Client: An arginine stands out among the largely hydrophobic side chains of this site on aminoglycoside 6-adenylyltransferase, from the Terrabacteria group.
The target sequence is: MRSEQEMLELIVHTAKDNDHIRAAMINGSRVNPNAQRDIFQDFDIIYFVTDIDSFTNDHTWIERFGEIMILQMPEAMGDPPATNDGHFAYLMQFMDGNRIDLTLFSLAKLSEF
The starting 75-residue minibinder is: SFHFDDFGLDSDDILIVAIRSQLLQFAESEEEAEALRQASIEQVKRYLRKYADDDGDIFLDQEDAKDIVRELKNQ

Modelled complex:
């Protein structure tokens, strides 16, 4: 299982490698407060992005975060599916027990007013 | 109709507004939340500058965000 530090470095490097990502807010890992050593780590991340479509036109970019067991994309899964409203979530459960809940927050929607 | 550009907002100001909207989840009291809601773009930008990298991109962990909100309340 990847460590907290390895996950944080991956999250930060992903943001730095992509010019469409202008800021990141990282709500640090929540090691289970009720267990001494929890093998599951949760990361809540916001990437502030210039536009969502550069990410959501091809979801495979998230594979750099690791081997995904379960992927949920609430905005794509609704009935009817939500249109792009300035945010898009990738809820990723990894094979190693880590979890990333990533929200893309669009700067482009603010500029359109 | 209005556009943000018509109010003199640029891409950096838009980023600050977006970050401010998301800092609210790190407020630990109603006083902190209200101070954040009342904060101007310039007030928030002043506290965010130390978290910017060489390209001007801003990286915050949760302790950074809590510190910013606390500093905004105490100014």
């Amino acid at each position: 299982m990847r460590s907290e530090q390895e996950m944080l470095e991956l999250i930060v490097h992903t943001a730095k490698d992509n010019d469409h990502i202008r800021a990141a807010m990282i709500n640090g890992s929540r090691v289970n407060p009720n267990a001494q050593r929890d093998i599951f780590q949760d990361f809540d991340i916001i990437y502030f992005v210039t536009d969502i479509d550069s990410f959501t036109n091809d979801h495979t970019w998230i594979e750099r975060f690791g081997e995904i067991m379960i992927l949920q994309m609430p905005e794509a899964m609704g009935d009817p599916p939500a249109t792009n409203d300035g945010h898009f979530a990738y809820l990723m459960q990894f094979m190693d027990g880590n979890r990333i809940d990533l929200t893309l927050f669009s700067l482009a929607k603010l500029s359109e007013f | 109709s209005f556009h943000f550009d018509d109010f003199g907002l640029d891409s950096d100001d838009i980023l600050i507004v977006a970050i401010r909207s998301q800092l609210l989840q790190f407020a630990e009291s109603e006083e902190e939340a209200e101070a954040l809601r009342q904060a101007s773009i310039e007030q928030v930008k002043r506290y965010l500058r130390k978290y910017a990298d060489d390209d001007g991109d801003i990286f915050l962990d949760q302790e950074d965000a809590k510190d910013i909100v606390r500093e905004l309340k105490n100014q």
How do they meet?

Consultant: The binder's second helix lies across the target's Met25, Phe48 and Phe105, while its strand pairs with the target strand running from that arginine, Arg22, to Ile26. All structures here are computed, as is every judgment of whether binding rises, falls or holds. Each variant makes swaps in the reference, the best binder so far.

Client: Give me a verdict on serine 11 to glutamate: tighter, looser or the same?

Consultant: About the same, by prediction. Both residues only graze the target's Arg22. Glutamate could pair with that positive charge, but no salt bridge appears. The starting binder remains the reference.

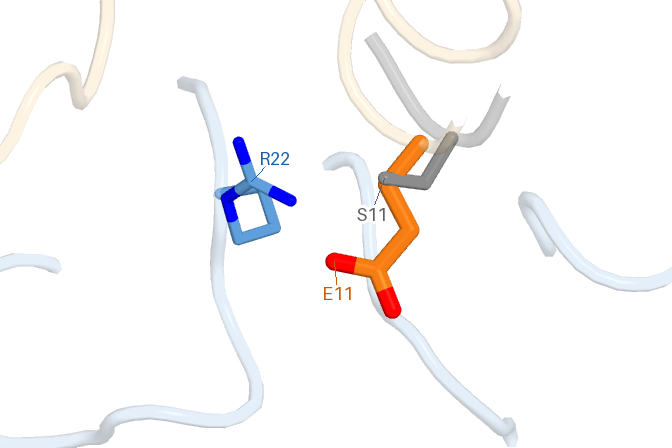
Serine 11 to glutamate near the target's Arg22, with the old side chain gray, the new one orange and target residues blue. In every panel, a dashed line is a polar contact in that particular model; the text counts only contacts that most of the models share.

Client: Is binding better after phenylalanine 4 to isoleucine and phenylalanine 59 to tyrosine?

Consultant: Not better; predicted binding is essentially unchanged. Position 4 leaves the target's Leu110, Ser111 and Phe113 and merely brushes Arg22. Position 59 keeps the target's Lys16 and Ala24 but loses Val12 and Ala15. The contacts don't explain why these losses cost so little. Neither swap is kept.

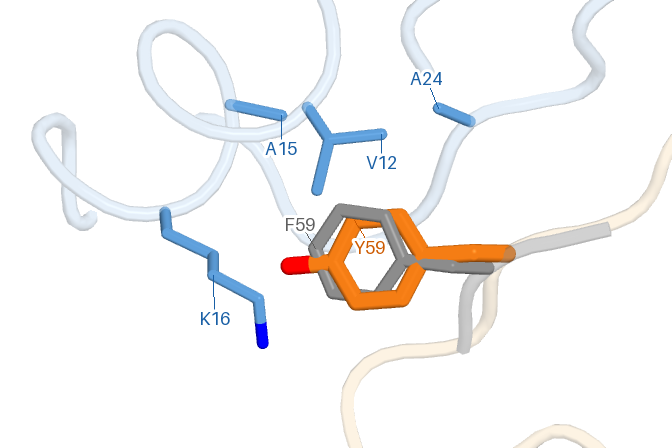
Phenylalanine 59 to tyrosine, with the target's Val12, Ala15, Lys16 and Ala24.

Client: Is binding impaired by serine 21 to leucine with glutamine 22 to phenylalanine?

Consultant: Yes, severely, in the prediction. Position 21 loses its faint touch on the target's Phe105. The new ring at 22 meets the same target residues as the glutamine: Met25, Ile46, Phe48 and Phe105. It may be too bulky and rigid for that space, though the swaps' effects can't be separated.

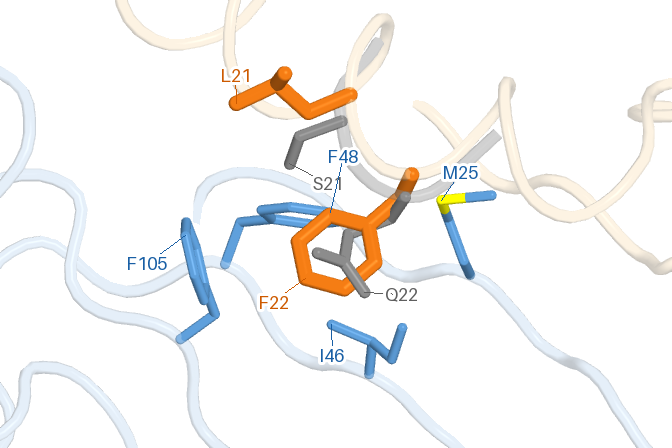
Serine 21 to leucine and glutamine 22 to phenylalanine, with the target's Met25, Ile46, Phe48 and Phe105.

Client: Does aspartate 61 to phenylalanine make the binder stickier?

Consultant: Yes, it is predicted to be stickier. The aspartate hardly reaches the target's Ile26, whereas the ring nestles against both Ile26 and Leu8. Covering these greasy side chains probably suits the site better than placing a charge beside them. Elsewhere, binder Phe2 gains the target's Phe113, and binder Ile14 loses the target's Ser111. This becomes the reference.

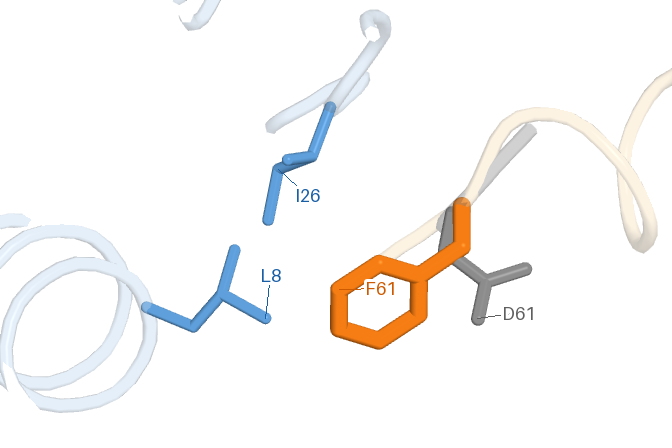
Aspartate 61 to phenylalanine, with the target's Leu8 and Ile26.

Client: How would you classify phenylalanine 26 to tyrosine plus glutamine 62 to glutamate: enhancing, neutral or detrimental?

Consultant: Enhancing, for computed affinity. Tyrosine keeps the ring against the target's Met25 and Asn27 and adds a hydrogen bond to Asn27. Glutamate retains the backbone hydrogen bond with the target's Ile26 and also rests on Asn27. Binder Phe2 and Val17 lose the target's Phe113 and Leu110, respectively. The added bond is a plausible cause, but neither swap is isolated. Both enter the reference.

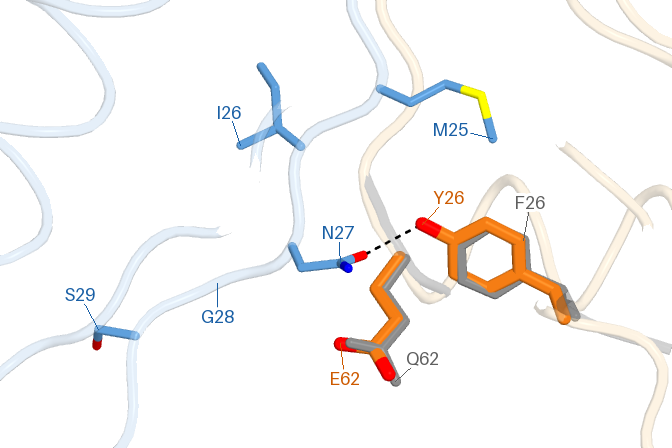
Phenylalanine 26 to tyrosine and glutamine 62 to glutamate, with the target's Met25, Ile26 and Asn27.

Client: Could isoleucine 58 to valine weaken the interaction?

Consultant: Yes, the prediction is that it does. Isoleucine's backbone hydrogen-bonds with the target's Arg22 and Ala24, while valine's holds only Ala24. The shorter side chain may let this end of the binder's strand settle differently, fraying the pairing. Isoleucine stays.

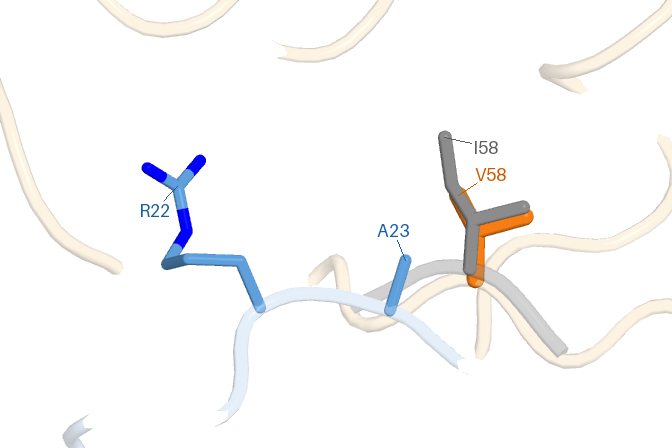
Isoleucine 58 to valine, with the target's Arg22 and Ala23.

Client: What's the verdict on alanine 18 to tyrosine?

Consultant: Much looser, as modelled. Alanine sits against the target's Phe48 and Phe105. Tyrosine reaches Leu107 as well, but binder Ile14 loses its contact with that leucine. The ring probably props the helix away from a surface that a methyl group already fits.

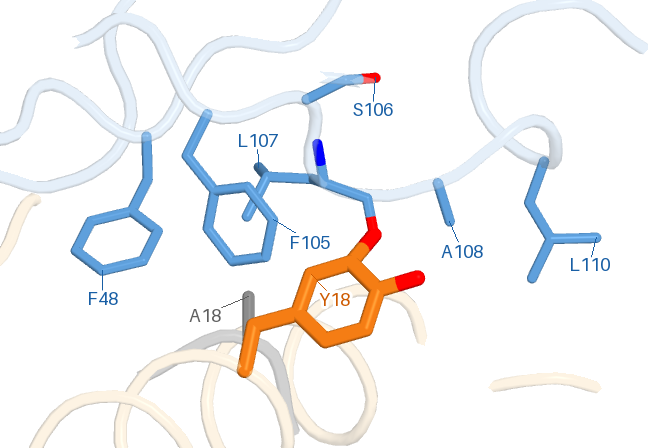
Alanine 18 to tyrosine, with the target's Phe48, Phe105 and Leu107.

Client: Is binding better after aspartate 57 to lysine?

Consultant: Better, yes, according to the prediction. The aspartate's salt bridge with the target's Arg22 goes, but lysine hydrogen-bonds to the target backbone at Ala15, Asn18 and Ile21, and lies along Lys16 and Arg22. Backbone carbonyls where a helix ends are good partners for a positive amine, which probably outweighs the lost pair. Binder Phe4 also picks up the target's Ser111. Lys57 joins the reference.

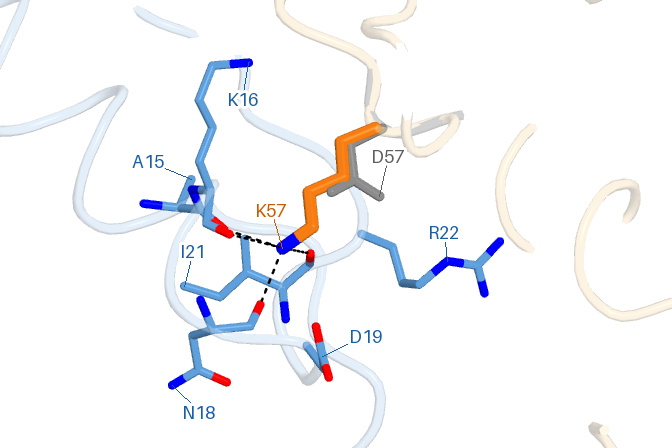
Aspartate 57 to lysine, with the target's Ala15, Lys16, Asn18, Ile21 and Arg22.

Client: Does glutamine 25 to serine impair binding?

Consultant: No, predicted binding is preserved. Glutamine only skims the target's Asn27 and Ile46, and serine makes no lasting contact, so there seems little to lose. The reference stands.

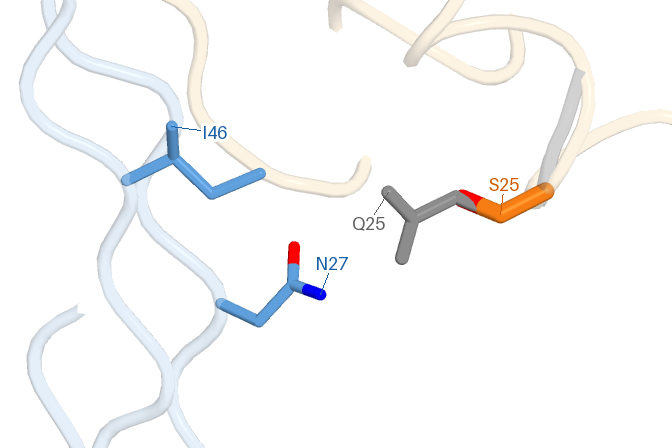
Glutamine 25 to serine, with the target's Asn27 and Ile46.

Client: Is the binder stickier with alanine 18 to isoleucine and aspartate 53 to asparagine?

Consultant: No, it is expected to be far less sticky. Isoleucine adds the target's Leu107 and Leu110 to Phe48 and Phe105, while asparagine gives up a salt bridge with the target's Lys16. Binder Leu15 and Lys57 also slip off the target's Arg22 and Lys16, respectively. Crowding at 18 would echo the tyrosine variant, but the lost charge could contribute.

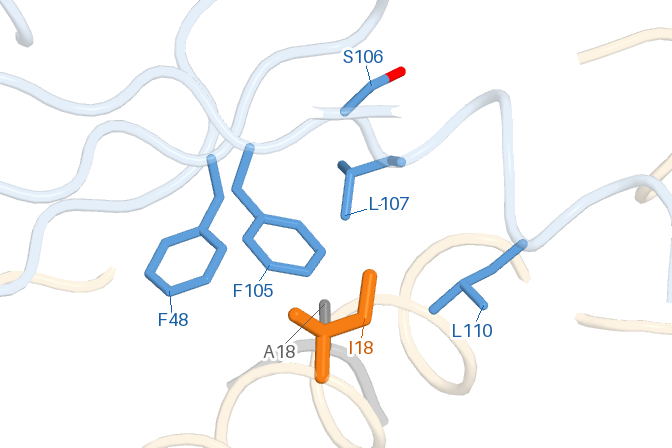
Alanine 18 to isoleucine, with the target's Phe48, Phe105, Leu107 and Leu110.

Client: Is leucine 23 to glutamine, together with glutamate 62 to alanine, enhancing, neutral or detrimental?

Consultant: Strongly detrimental to predicted affinity, and the binder docks differently. Position 23 loses its hydrophobic contact with the target's Met25. Ala62 leaves the target's Asn27, touches Met25, and makes backbone hydrogen bonds with Gly28 as well as Ile26. Since the whole arrangement moves, neither swap can be singled out.

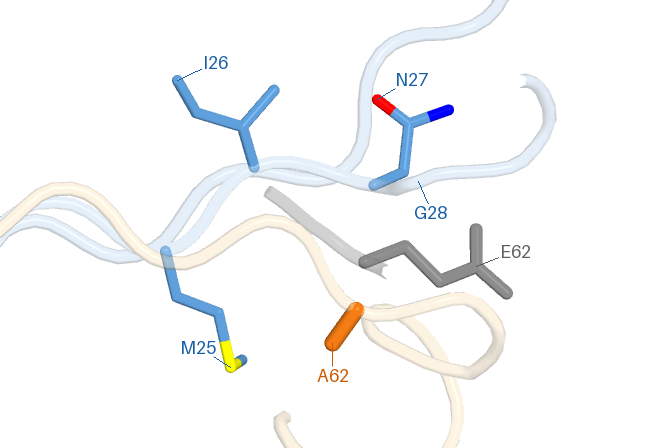
Glutamate 62 to alanine, with the target's Met25, Ile26, Asn27 and Gly28.

Client: Could phenylalanine 61 to leucine weaken the interaction?

Consultant: Unlikely; the computed binding stays similar. Leucine covers the target's Leu8 and Ile26 as the ring does, although binder Phe4 loses the target's Ser111. This patch seems to need a sizeable hydrophobic partner, aromatic or otherwise. The reference keeps phenylalanine.

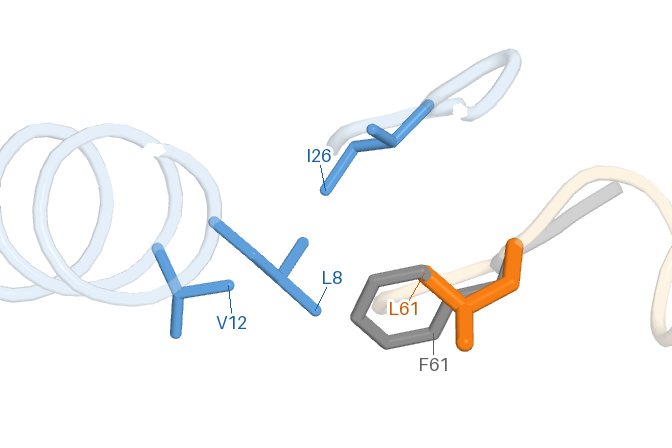
Phenylalanine 61 to leucine, with the target's Leu8, Val12 and Ile26.

Client: Tighter, looser or the same for leucine 15 to alanine?

Consultant: Looser, by prediction. Leucine spans the target's Arg22, Ala23, Phe48 and Leu107; alanine reaches only Leu107. Binder Ile19 picks up the target's Ala23, while binder Lys57 loses the target's Lys16. The smaller side chain probably leaves a poorly filled hollow, so leucine stays.

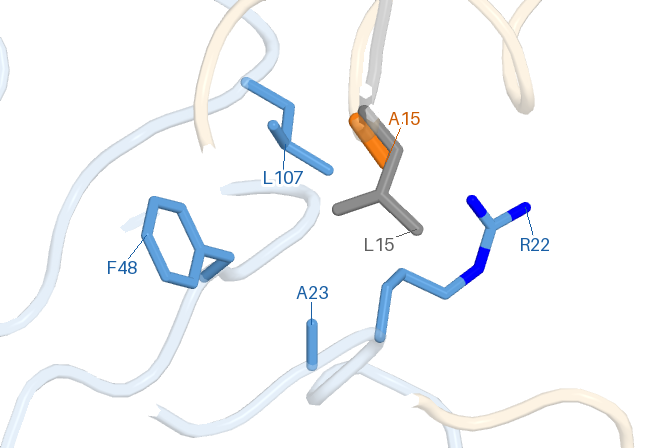
Leucine 15 to alanine, with the target's Arg22, Ala23, Phe48 and Leu107.

Client: Is binding any better after aspartate 53 to threonine?

Consultant: Not better; the prediction is about level. The salt bridge with the target's Lys16 dwindles to a glancing contact, and binder Phe4 loses the target's Ser111. That bridge appears dispensable, which points to Ile18 as the likelier problem in the variant carrying Asn53. The reference is unchanged.

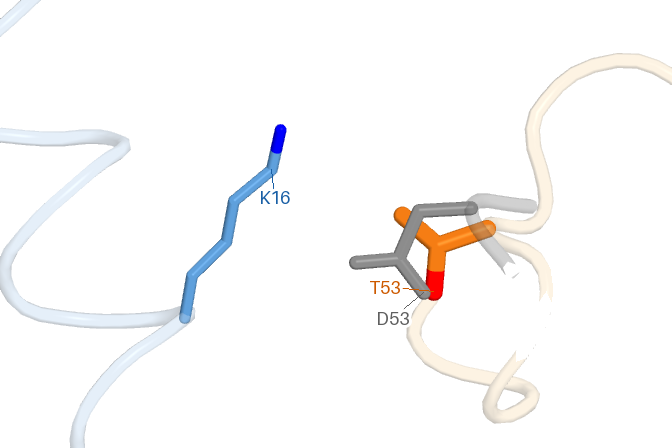
Aspartate 53 to threonine, with the target's Lys16.

Client: Is binding impaired by leucine 60 to lysine?

Consultant: Yes, modelled binding drops sharply. Leucine rests on the target's Met25, and its backbone pairs with Ala24 and Ile26. Lysine loses all that, only brushing Leu8 and Ile26. The binder shifts: its Lys57 now pairs with the target's Ala24, and its Ile58 loses the backbone bond to the target's Arg22. A new salt bridge from binder Asp55 to target Lys16 doesn't compensate. A charge in this hydrophobic spot probably pushes the strand out of register.

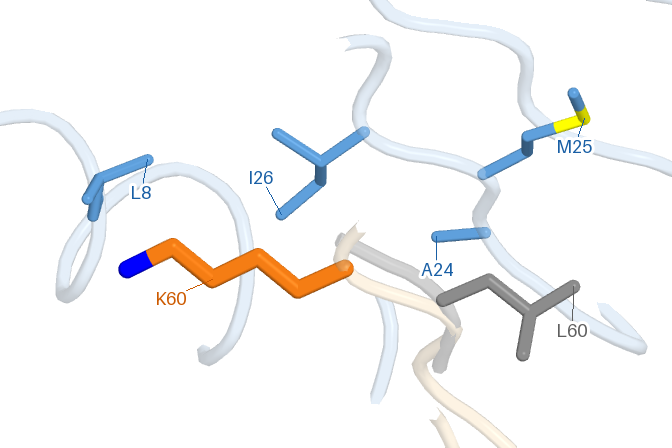
Leucine 60 to lysine, with the target's Leu8, Ala24, Met25 and Ile26.

Client: Do phenylalanine 2 to leucine and histidine 3 to leucine make it stickier?

Consultant: No, about equally sticky in the prediction. Phenylalanine lies against the target's Thr50, Leu107, Ala108 and Ser111, and histidine just touches Ser111. Neither leucine holds a contact, suggesting that this tip of the binder contributes little. The swaps aren't kept.

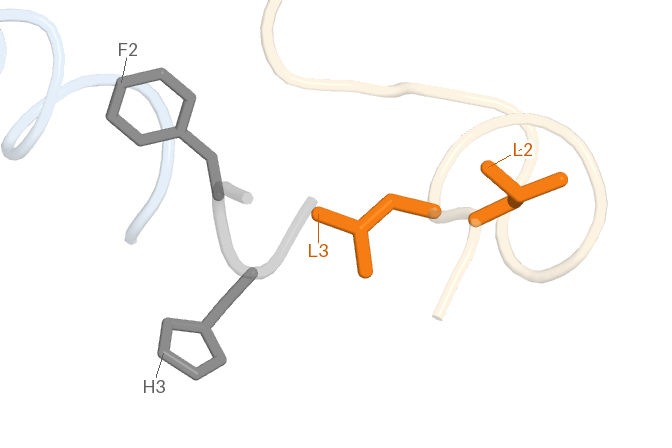
Phenylalanine 2 to leucine and histidine 3 to leucine, with the old binder laid onto the new pose and no target residue near enough to draw.

Client: How do you classify histidine 3 to glycine with glutamine 25 to lysine?

Consultant: Neutral for predicted affinity. Glycine drops a slight contact with the target's Ser111, which binder Phe4 also loses. Lysine skims the target's Ile46 but no longer Asn27. Both positions seem peripheral, and the reference stands.

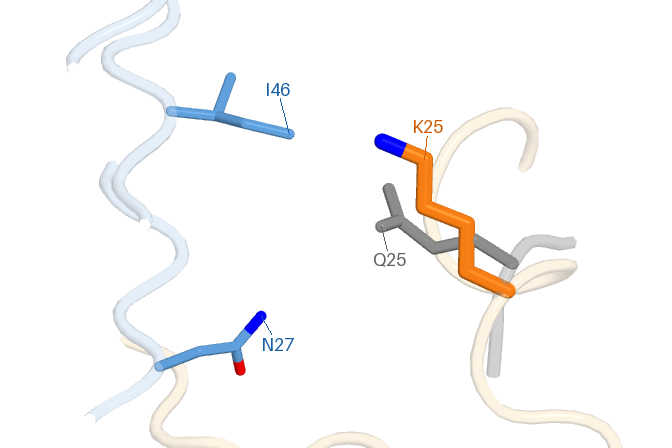
Glutamine 25 to lysine, with the target's Asn27 and Ile46.

Client: Which design comes out best overall?

Consultant: The reference carrying aspartate 61 to phenylalanine, phenylalanine 26 to tyrosine, glutamine 62 to glutamate and aspartate 57 to lysine. It is predicted to bind far better than the starting binder, with a confidently modelled interface.
Its sequence is: SFHFDDFGLDSDDILIVAIRSQLLQYAESEEEAEALRQASIEQVKRYLRKYADDDGKIFLFEEDAKDIVRELKNQ

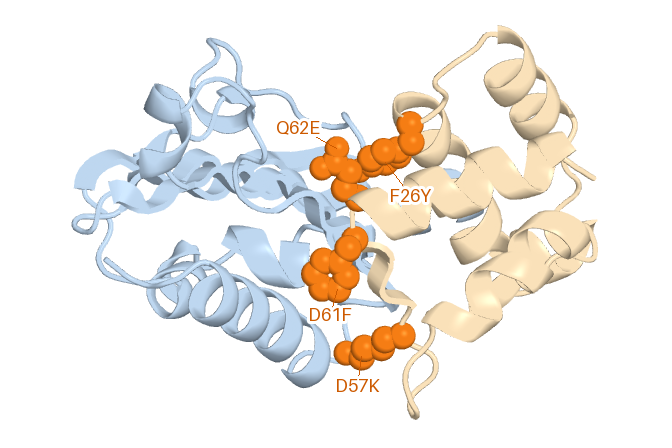
The whole final complex, with the target pale blue, the binder pale orange and the side chains that differ from the start as orange spheres.

Client: So what does this target want from a binder?

Consultant: The predictions favor a well-paired strand beside a snug helix. On the binder's strand, keep Ile58 for pairing at the target's Arg22, Leu60 against its Met25, and phenylalanine or leucine at 61 over its Leu8 and Ile26. Just before the strand, lysine at 57 suits the target's backbone carbonyls.

On the binder's helix, they favor leucine's bulk at 15 and alanine's small size at 18, both facing the target's Phe48. Tyr26 and Glu62 are favored as a pair around the target's Asn27. Gln22 and Leu23 are best retained, though the evidence comes only from paired swaps. Binder positions 2, 3, 11, 25 and 53 appear tolerant.

Avoid enlarging 18, shrinking 15 or 58, or putting a charge at 60. Extra contacts and salt bridges are no guarantee: predicted binding here seems to depend more on close fit and intact backbone pairing.